# Mutating an antibody Fv against a SpoVT-AbrB domain protein

The site posed a problem of mixed chemistry: its strands, loops and helices set hydrophobic side chains among acidic and basic ones, with glycines leaving stretches of backbone accessible. A binder had to cover the nonpolar surface without burying unpaired polar groups. The target was a SpoVT-AbrB domain-containing protein from Planctomycetota, possibly a single domain of it.

Target sequence: MRYIEMTGHALMSIVEPGEVPPEQIQRAGLTEGCLVRVNEQGDIEVRRHDRWELIGGLVGGFGPRAERASGRTWA

Starting Fv: VH: QVQLVQSGAEVKKPGSSVKVSCKTSGGSSSSDVYNWVRQAPGQGPEWMGRVRLSKGTANYAQKFQGRITITADKSTSTAYMELSSLTSEDTAIYYCARNDMSLFGWSFAYWGQGTLVTVSS VL: QSVLTQPPSASGTPGQRVTISCSGSSSNIRSAGVNWYQHLPGTAPKLLMSSNNNRASGVPARFSGSKSGTSASLAISGLRSEDEADYYCASRDSDEVVWVFGGGTKLTVL

The predicted pose of the binder on its target:
């Protein structure tokens, strides 16, 4: 499985208004400086000190948004 | 009250296909994600794939890639799962399940009643 | 082929506390946590718990969940006859990129 890594800031720039309520961002412990990664199915993981932790996912249409925000490709 | 209502039980021959429907009543969102999960006799549930209602794009478990198609019709709030090249190992109860409205939630908040598919000669 | 391991059965008497275990791995429970589902045969399955210990709407406080490392547990205190059901744990597996389930635990209330 391939991943694209990005900052929490970059991730939030590709999330459309209303896709994620602010209280869910807070519960996930997602800040602008966090290291996150997204896989090809849109699963979103945040780096904790000793592991990657799944916090949710985006389904459908997400791939191009992740490529633009990170400057990387899935290929 | 949100309810997912599935199409009725089916008896199929090996080599054929089945298409199961799952209709939401009581409200749906274009962000909703429909999942398909099956449970064969004596086994635990097995996730098959999912589709987002608004985008129509599906993700499949690799085990089913090539013989499963999951689609959604926004105008009727209905998802469909079609499984081809059936064998007796595909005999199972097939469930549809929806995630809640949260993109940071990975729980199946709503489930259909299940559709028994029996594959026999 | 249940990726998560659950005991096949559990039992208790009304008023008792029962726990149901769920054993997984670093690629699922440790990284993604666990959800719990209740299934009464002949009805649709029902979400009980998400994110290890978050009760779904309408689920009584006597249901609770926990996670430690690669294992999780569902506890039911004040056991009632209506709790007699099948219970399934589920997680997201990061290696296979699928949802994985336990084989289920049949809870009998004596």
């Amino acid at each position: 499985m391939r991943y694209i890594e990005m900052t929490g800031h970059a991730l939030m720039s590709i999330v459309e208004p209303g896709e994620v309520p602010p209280e869910q961002i807070q519960r996930a412990g997602l800040t602008e400086g966090c290291l996150v990664r997204v896989n090809e199915q849109g699963d979103i993981e945040v780096r904790r000190h000793d592991r990657w932790e799944l916090i949710g996912g985006l389904v459908g249409g997400f791939g191009p948004r992740a490529e633009r925000a990170s400057g990387r490709t899935w290929a | 009250q949100v309810q997912l209502v599935q199409s009725g039980a089916e008896v199929k021959k090996p080599g054929s296909s089945v298409k199961v429907s799952c209709k939401t009543s009581g409200g749906s969102s274009s962000s909703d994600v429909y999942n398909w999960v099956r449970q064969a006799p004596g086994q635990g549930p097995e996730w098959m794939g999912r589709v987002r209602l608004s985008k129509g794009t599906a993700n499949y478990a690799q085990k089913f890639q090539g013989r499963i198609t999951i689609t959604a019709d926004k105008s009727t709030s209905t998802a469909y799962m079609e499984l081809s090249s059936l064998t007796s190992e595909d005999t199972a109860i097939y469930y549809c399940a929806r995630n809640d409205m949260s993109l940071f939630g990975w729980s199946f908040a709503y489930w259909g009643q299940g559709t028994l598919v029996t594959v026999s000669s | 082929q249940s990726v998560l391991t659950q005991p096949p059965s559990a039992s208790g008497t009304p008023g008792q506390r029962v726990t149901i275990s769920c054993s997984g791995s670093s690629s699922n429970i440790r990284s993604a946590g666990v959800n719990w589902y209740q299934h009464l045969p002949g009805t649709a399955p029902k979400l009980l718990m998400s994110s290890n210990n978050n009760r779904a709407s309408g689920v009584p406080a006597r249901f609770s969940g926990s996670k430690s490392g690669t294992s999780a547990s569902l506890a039911i205190s004040g056991l009632r006859s209506e709790d007699e059901a099948d219970y399934y744990c589920a997680s997201r597996d990061s290696d296979e990129v699928v949802w994985v389930f336990g084989g289920g635990t049949k809870l009998t209330v004596l």

All structures and changes in binding came from computation, not measurement. H: and L: mark the binder's heavy and light chains, each numbered sequentially; unprefixed residues belong to the target. Each mutant was made from, and compared with, the parent sequence, meaning the best design up to that point.

## H:p.Lys55Arg, H:p.Met101Pro, H:p.Trp106Ala and L:p.Ala32Gly

In the starting Fv, H:Lys55 lay against Gly60, H:Trp106 covered Leu54 through Gly57, and L:Ala32 touched Leu54. H:Met101 had no consistent partner. With these mutations, the modelled complex seemed far more loosely bound, and the parent was kept. No reliable pose emerged. Trimming two side chains around Leu54 may have removed needed packing, although no single mutation could be blamed.

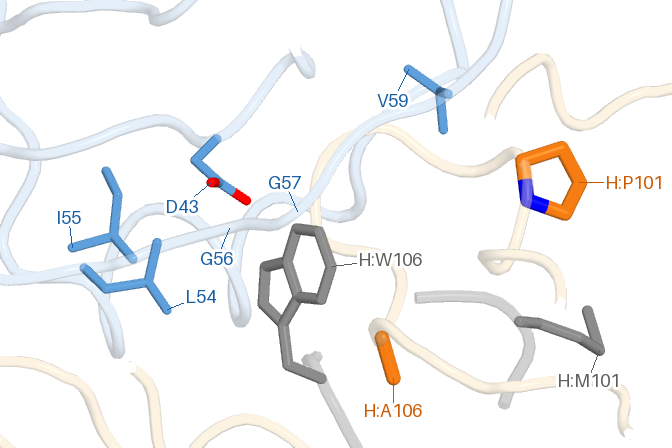
H:p.Trp106Ala and H:p.Met101Pro near Asp43, Leu54 to Gly57 and Val59, with old side chains gray, new ones orange and target residues blue. In every panel, a dashed line is a polar contact in that particular model; the text counts only contacts that most of the models share.

## H:p.Met101Pro

H:Met101, the CDR-H3 residue without a steady contact, was changed to proline alone. In silico, affinity was on par with the parent sequence, which was retained. The backbone of H:Pro101 hydrogen-bonded to Gln24. The loop apparently tolerated proline, making it an unlikely sole cause of the preceding result.

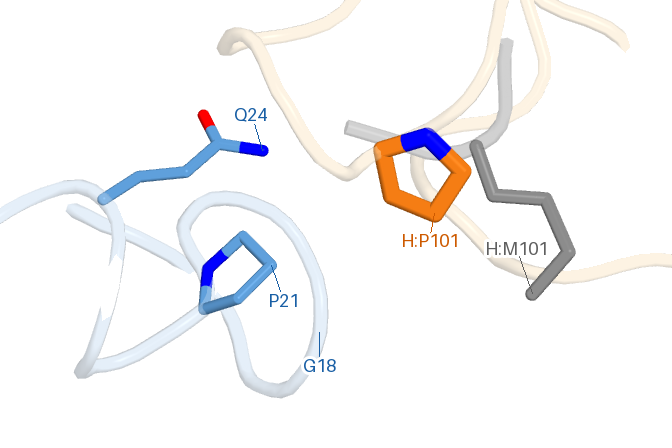
H:p.Met101Pro near Gly18, Pro21 and Gln24.

## H:p.Ser31His and H:p.Trp106Leu

H:Ser31 in CDR-H1 made no lasting contact, whereas H:Trp106 in CDR-H3 spanned Leu54 through Gly57. If tested, this mutant was expected to come out ahead, and it became the parent sequence. H:His31 hydrogen-bonded to the Pro17 backbone and rested against Gly18 and Glu19, while H:Leu106 still covered Leu54, Ile55 and Gly56. Histidine's longer reach may have recruited a new loop while leucine preserved the hydrophobic contact, but the effects were not separated.

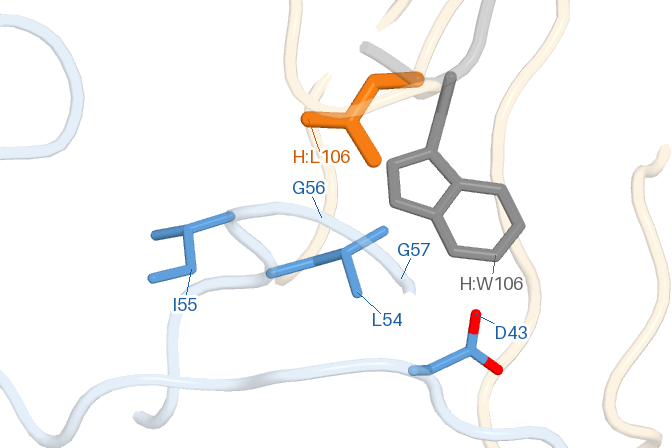
H:p.Trp106Leu beside Asp43 and Leu54 to Gly57.

## H:p.Leu103Gln and H:p.Phe104Asn

Both mutations made CDR-H3 more polar. H:Leu103 had grazed Gln24 and Arg27; H:Phe104 had contacted Val20, Gln24, Ala28, Ile55 and Gly56 and shared a backbone hydrogen bond with Gly57. Predicted binding was flat, so the parent stood.

The pose shifted, leaving H:Gln103 and H:Asn104 only light contacts around Pro21. H:Met101 gained a backbone hydrogen bond with Gly18, while H:His31 lost packing and H:Arg50 lost a salt bridge to Asp43. The phenylalanine thus seemed dispensable if the Fv could settle differently.

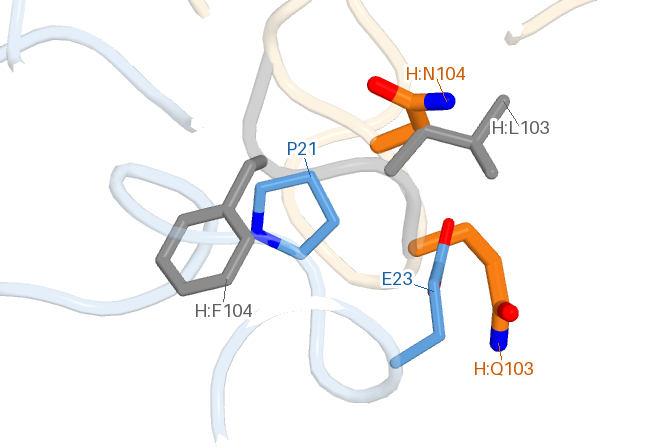
H:p.Phe104Asn and H:p.Leu103Gln near Pro21 and Glu23, with the old binder laid onto the new pose.

## L:p.Ala32Gly

This CDR-L1 mutation removed the methyl group that L:Ala32 held against Leu54. Its predicted effect was to reduce binding, and it was dropped. L:Gly32 only skimmed Leu54. Lost hydrophobic contact, perhaps with added loop flexibility, was the likely cost.

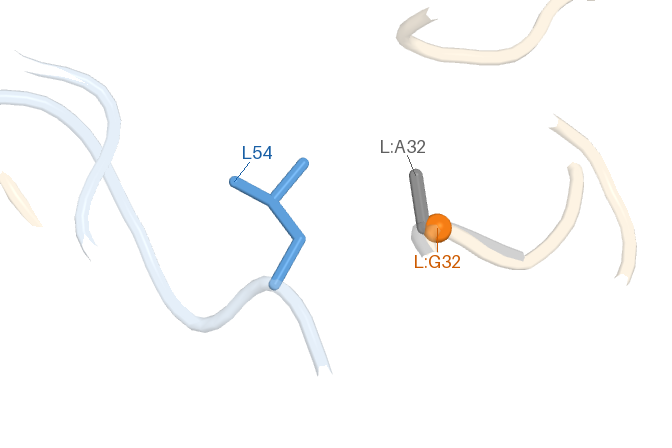
L:p.Ala32Gly beside Leu54.

## H:p.Asn99Arg, H:p.Met101Pro, L:p.Ser94Arg and L:p.Val97Gly

In CDR-H3, H:Asn99 had no regular partner and H:Met101 brushed Gly18, Glu19, Pro21 and Gln24. In CDR-L3, L:Ser94 grazed Met1, Tyr3 and Glu45, while L:Val97 contacted Met1 and Gln41, hydrogen-bonding to the latter through its backbone. With these mutations, the modelled complex seemed more tightly bound, and all four were carried forward.

H:Arg99 hydrogen-bonded to the Gly57 backbone, and L:Arg94 formed a salt bridge with Glu45 despite nearby Arg37. H:Pro101 and L:Gly97 made only faint contacts. H:His31 gained Glu16, whereas H:Arg50 lost Asp43 and H:Asn59 loosened from Gln41. The long arginines plausibly reached partners that shorter residues could not, though neither was tried alone.

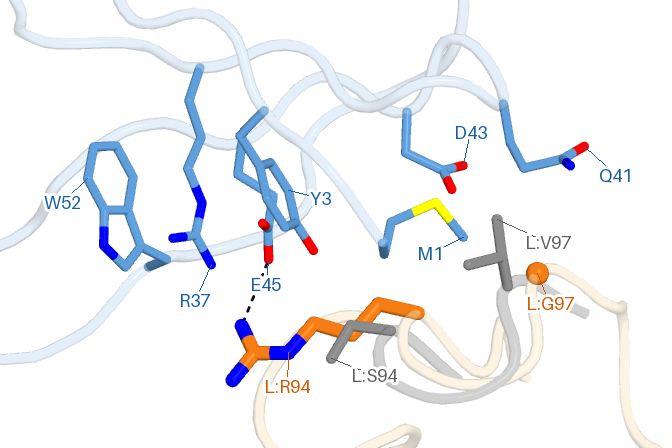
L:p.Ser94Arg and L:p.Val97Gly near Met1, Arg37, Gln41, Asp43 and Glu45.

## H:p.Asn59Val, H:p.Ser102Gln, L:p.Arg30Phe and L:p.Arg94Trp

H:Asn59 lightly touched Gln41 and Val59, the H:Ser102 backbone bonded to Gln24, L:Arg30 grazed Arg51, and L:Arg94 paired with Glu45. In silico, affinity declined sharply relative to the parent sequence, which was kept. The mutant could not be placed with confidence. Exchanging two arginines for aromatics may have spoiled the charge match with the acidic strands.

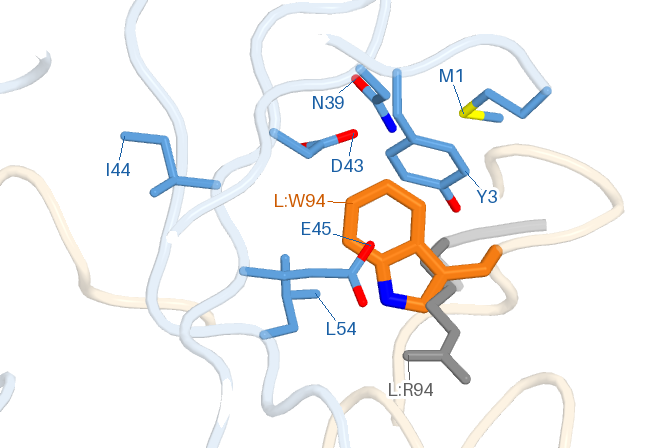
L:p.Arg94Trp near Tyr3, Asn39, Asp43, Glu45 and Leu54.

## H:p.Val33Leu, H:p.Val51Pro, H:p.Lys55Arg and H:p.Phe104Thr

H:Val33 rested on Val59, which H:Val51 just reached, and H:Lys55 had no stable contact. H:Phe104 lay against Val20, Ile44, Ile55 and Gly56, with a backbone bond to Gly57. If tested, this mutant was expected to fall far behind the parent, and it was discarded. Its pose was unresolved, so contacts offered no explanation; proline may have distorted the base of CDR-H2.

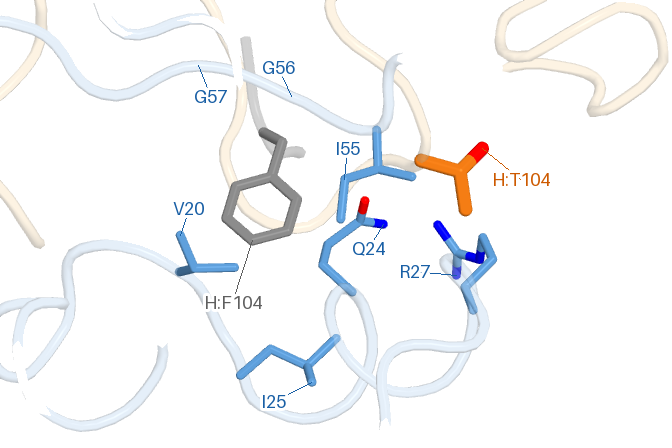
H:p.Phe104Thr near Val20, Gln24 and Ile55 to Gly57, with the mutant laid onto the earlier design's pose.

## H:p.Arg50Glu and L:p.Asn54Gln

H:Arg50 in CDR-H2 hydrogen-bonded to the Gln41 backbone and lay against Val59; L:Asn54 in CDR-L2 grazed Arg27. Predicted binding was far down, and the parent remained.

H:Glu50 held no steady contact, and H:His31 lost its hold on Glu16 to Gly18. L:Gln54 gained a hydrogen bond to Arg27 and H:Leu103 met Phe62, evidently without compensating. The charge reversal was the likelier cause, since glutamate cannot donate to a backbone carbonyl and could be repelled by Asp43.

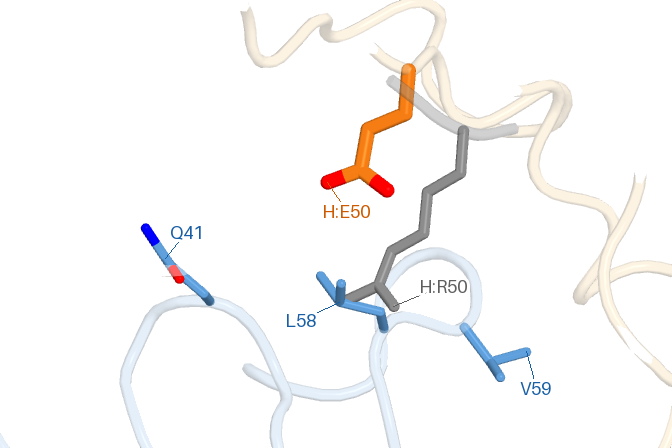
H:p.Arg50Glu near Gln41, Leu58 and Val59.

## H:p.Phe104Glu

This mutation put a carboxylate where H:Phe104 had contacted Val20, Ile44, Ile55 and Gly56 and bonded to the Gly57 backbone. Its predicted effect was to improve binding, and the mutant became the parent sequence.

The pose shifted, and H:Glu104 formed a salt bridge with Arg27 while lying against the like-charged Glu23. H:Arg50 and H:Arg52 gained hydrogen bonds to the backbones of Leu58 and Pro17, respectively. H:His31 traded its earlier contacts for packing against Pro17. The benefit probably came from both the ion pair, which neutral asparagine could not form, and the reseated CDR-H2.

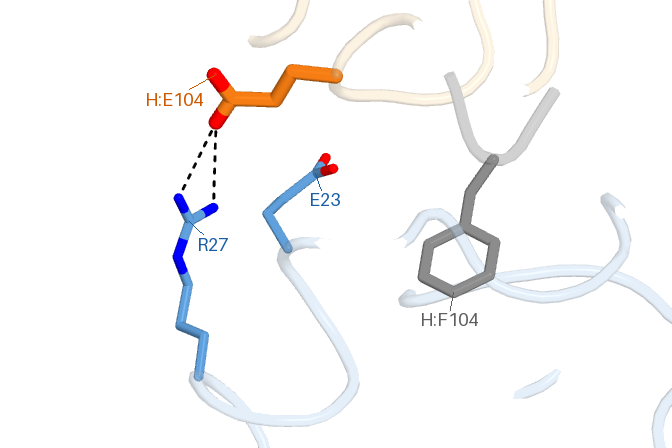
H:p.Phe104Glu near Glu23 and Arg27, with the old binder laid onto the new pose.

## H:p.Arg99Leu, L:p.Arg92Tyr, L:p.Arg94Glu and L:p.Gly97Val

H:Arg99 now bonded to the Gly18 backbone. L:Arg92 paired with Asp43 and touched Leu54, L:Arg94 paired with Glu45 and bonded to Asn39, and L:Gly97 skimmed Met1, Asn39, Gln41 and Asp43. With these mutations, the modelled complex seemed much more loosely bound, and none was kept. No trustworthy pose was found. Removing the partners of Asp43 and Glu45 while adding an acid probably turned attraction into repulsion.

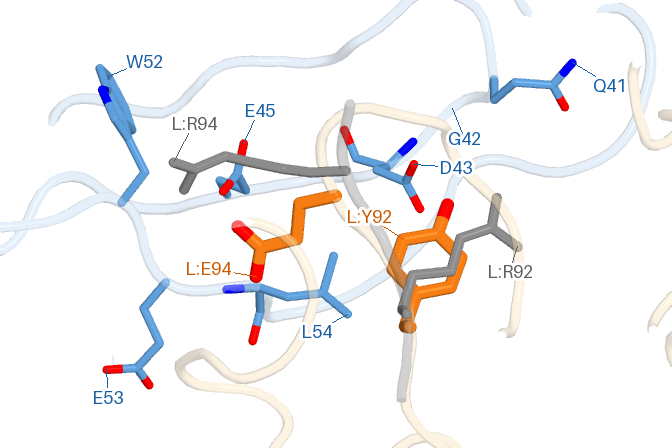
L:p.Arg94Glu and L:p.Arg92Tyr near Asp43, Glu45 and Leu54, with the mutant laid onto the earlier design's pose.

## L:p.Gly97Leu

L:Gly97, lying lightly against Met1, Asn39, Gln41 and Asp43, was changed to leucine alone. In silico, affinity declined steeply, and the parent was retained.

L:Leu97 nestled against Met1 and Gln41, and H:Lys55 reached Gly60. However, hydrogen bonds from H:Arg50 to Leu58, H:Asn59 to Gly60 and L:Ser31 to Glu45 disappeared. Although earlier designs had accommodated valine here, leucine seemed to prop this pose away from better contacts.

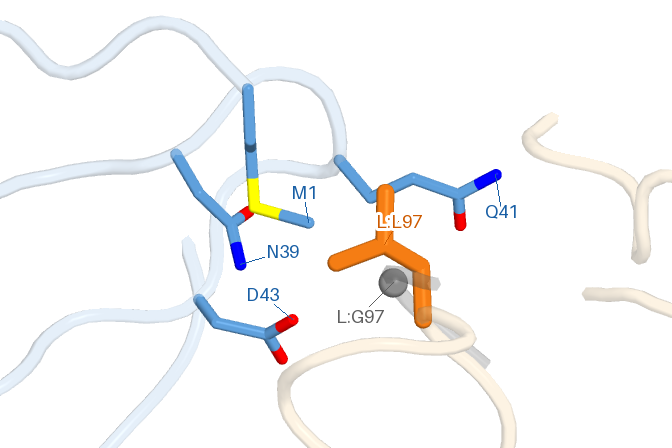
L:p.Gly97Leu near Met1, Asn39, Gln41 and Asp43.

## H:p.His31Tyr, H:p.Arg50Tyr, H:p.Arg99Ser and H:p.Glu104Arg

H:His31 rested on Pro17, H:Arg50 bonded to the Gln41 and Leu58 backbones, H:Arg99 bonded to that of Gly18, and H:Glu104 paired with Arg27. If tested, this mutant was expected to trail the parent widely, and it was set aside.

In a different pose, H:Arg104 formed salt bridges with Asp43 and Glu45. H:Tyr31 met Gly18 and Pro22, H:Tyr50 met Val59 and Gly60, and H:Ser99 lacked a partner. The new ion pairs apparently could not replace the lost network.

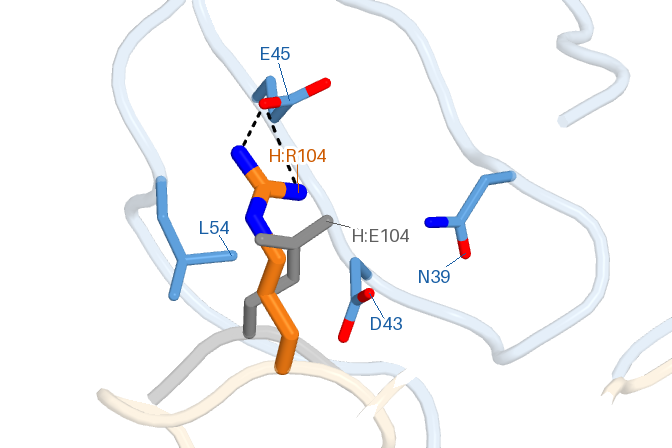
H:p.Glu104Arg near Asn39, Asp43, Glu45 and Leu54, with the old binder laid onto the new pose.

## H:p.His31Asp, H:p.Val33Ile, L:p.Ala32Gly and L:p.Asn54Lys

H:His31, H:Val33 and L:Ala32 contacted Pro17, Val59 and Leu54, respectively, while L:Asn54 had no consistent partner. Predicted binding was down markedly, leaving the parent in place. The pose could not be established. The glycine had been unfavorable alone, and aspartate near Glu16 and Glu19 may have added repulsion.

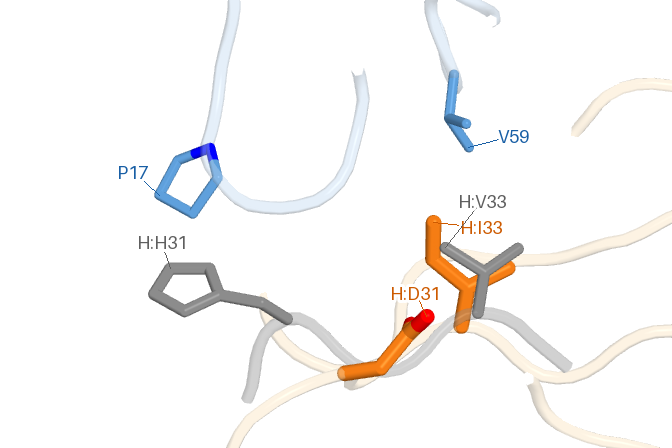
H:p.His31Asp and H:p.Val33Ile near Pro17 and Val59, with the mutant laid onto the earlier design's pose.

## H:p.Gly105Trp and L:p.Ser31Thr

The H:Gly105 backbone hydrogen-bonded to Glu23, and L:Ser31 bonded to Glu45 and the backbones of Trp52 and Leu54. The predicted effect of the pair was to reduce binding greatly, and it was not adopted.

H:Trp105 lay against Gln24 without the Glu23 bond, and L:Thr31 kept only the main-chain bond with Leu54. H:Arg52 gained Val59 but lost Pro17, while H:Thr57 lost Gly61 and H:Asn59 its bond to Gly60. Added bulk at either position may have disturbed a close fit.

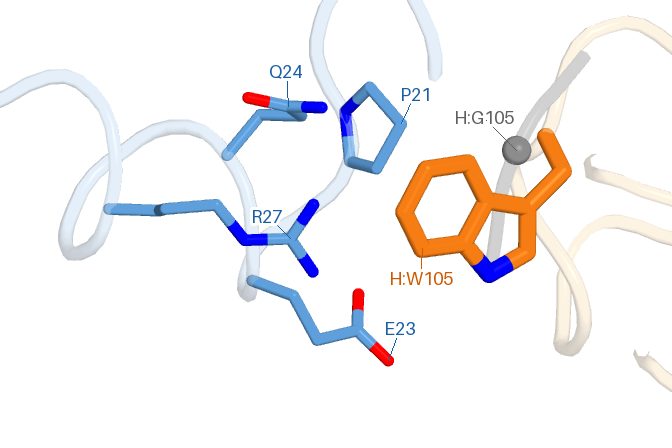
H:p.Gly105Trp near Pro21, Glu23, Gln24 and Arg27.

## H:p.Arg99Leu and L:p.Asp93Thr

H:Arg99 hydrogen-bonded to the Gly18 backbone, and L:Asp93 in CDR-L3 only brushed Asp43. With these mutations, the modelled complex seemed far more loosely bound, and the parent was kept. No dependable pose was obtained. Leucine could not supply arginine's hydrogen bond, though a role for L:Asp93 in shaping its loop was not excluded.

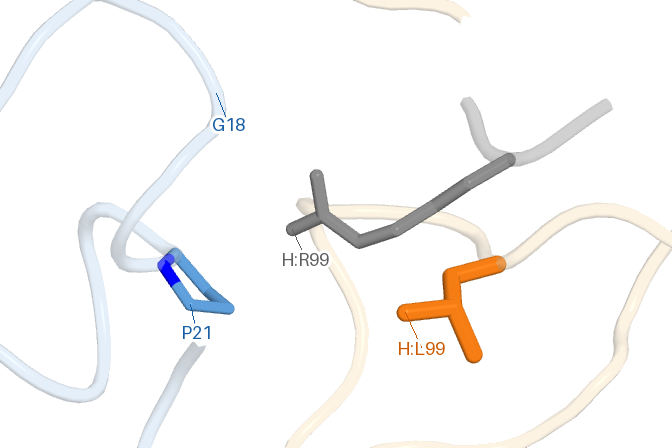
H:p.Arg99Leu near Gly18 and Pro21.

## The resulting design

The best design carried H:p.Ser31His, H:p.Asn99Arg, H:p.Met101Pro, H:p.Phe104Glu, H:p.Trp106Leu, L:p.Ser94Arg and L:p.Val97Gly. It was predicted to bind far better than the starting Fv, with a confidently modelled interface.

Final Fv: VH: QVQLVQSGAEVKKPGSSVKVSCKTSGGSSSHDVYNWVRQAPGQGPEWMGRVRLSKGTANYAQKFQGRITITADKSTSTAYMELSSLTSEDTAIYYCARRDPSLEGLSFAYWGQGTLVTVSS VL: QSVLTQPPSASGTPGQRVTISCSGSSSNIRSAGVNWYQHLPGTAPKLLMSSNNNRASGVPARFSGSKSGTSASLAISGLRSEDEADYYCASRDRDEGVWVFGGGTKLTVL

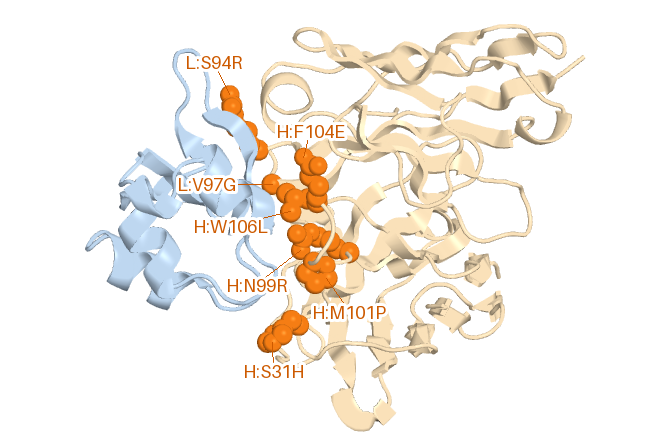
The whole final complex, with the target pale blue, the binder pale orange and side chains that differ from the start as orange spheres.

## What the target wanted from a binder

The predictions favored charges matched to each part of the site. L:Arg92 and L:Arg94 met the strand acids Asp43 and Glu45, L:Arg30 met Asp50, H:Arg52 met Glu16 and Glu19, and H:Lys55 also reached Glu16. Helical Arg27 was best served by an acid, H:Glu104. Accessible backbone called for hydrogen-bond donors, notably H:Arg50, H:Arg99 and L:Ser31.

Modest side chains suited the nonpolar patches: H:Leu106 and L:Ala32 at Leu54, H:Val33 at Val59, and H:His31 at Pro17. Glycine was favored at L:97 and retained at H:105, where the chains approached closely.

The predictions disfavored removing the L:Ala32 methyl group or placing leucine at L:97, each tried alone. Less certainly, because the mutations came in groups, they disfavored replacing the interface arginines, reversing the charge at H:104, or enlarging H:Gly105 and L:Ser31. A new local contact did not help when it came at the expense of the wider hydrogen-bond network.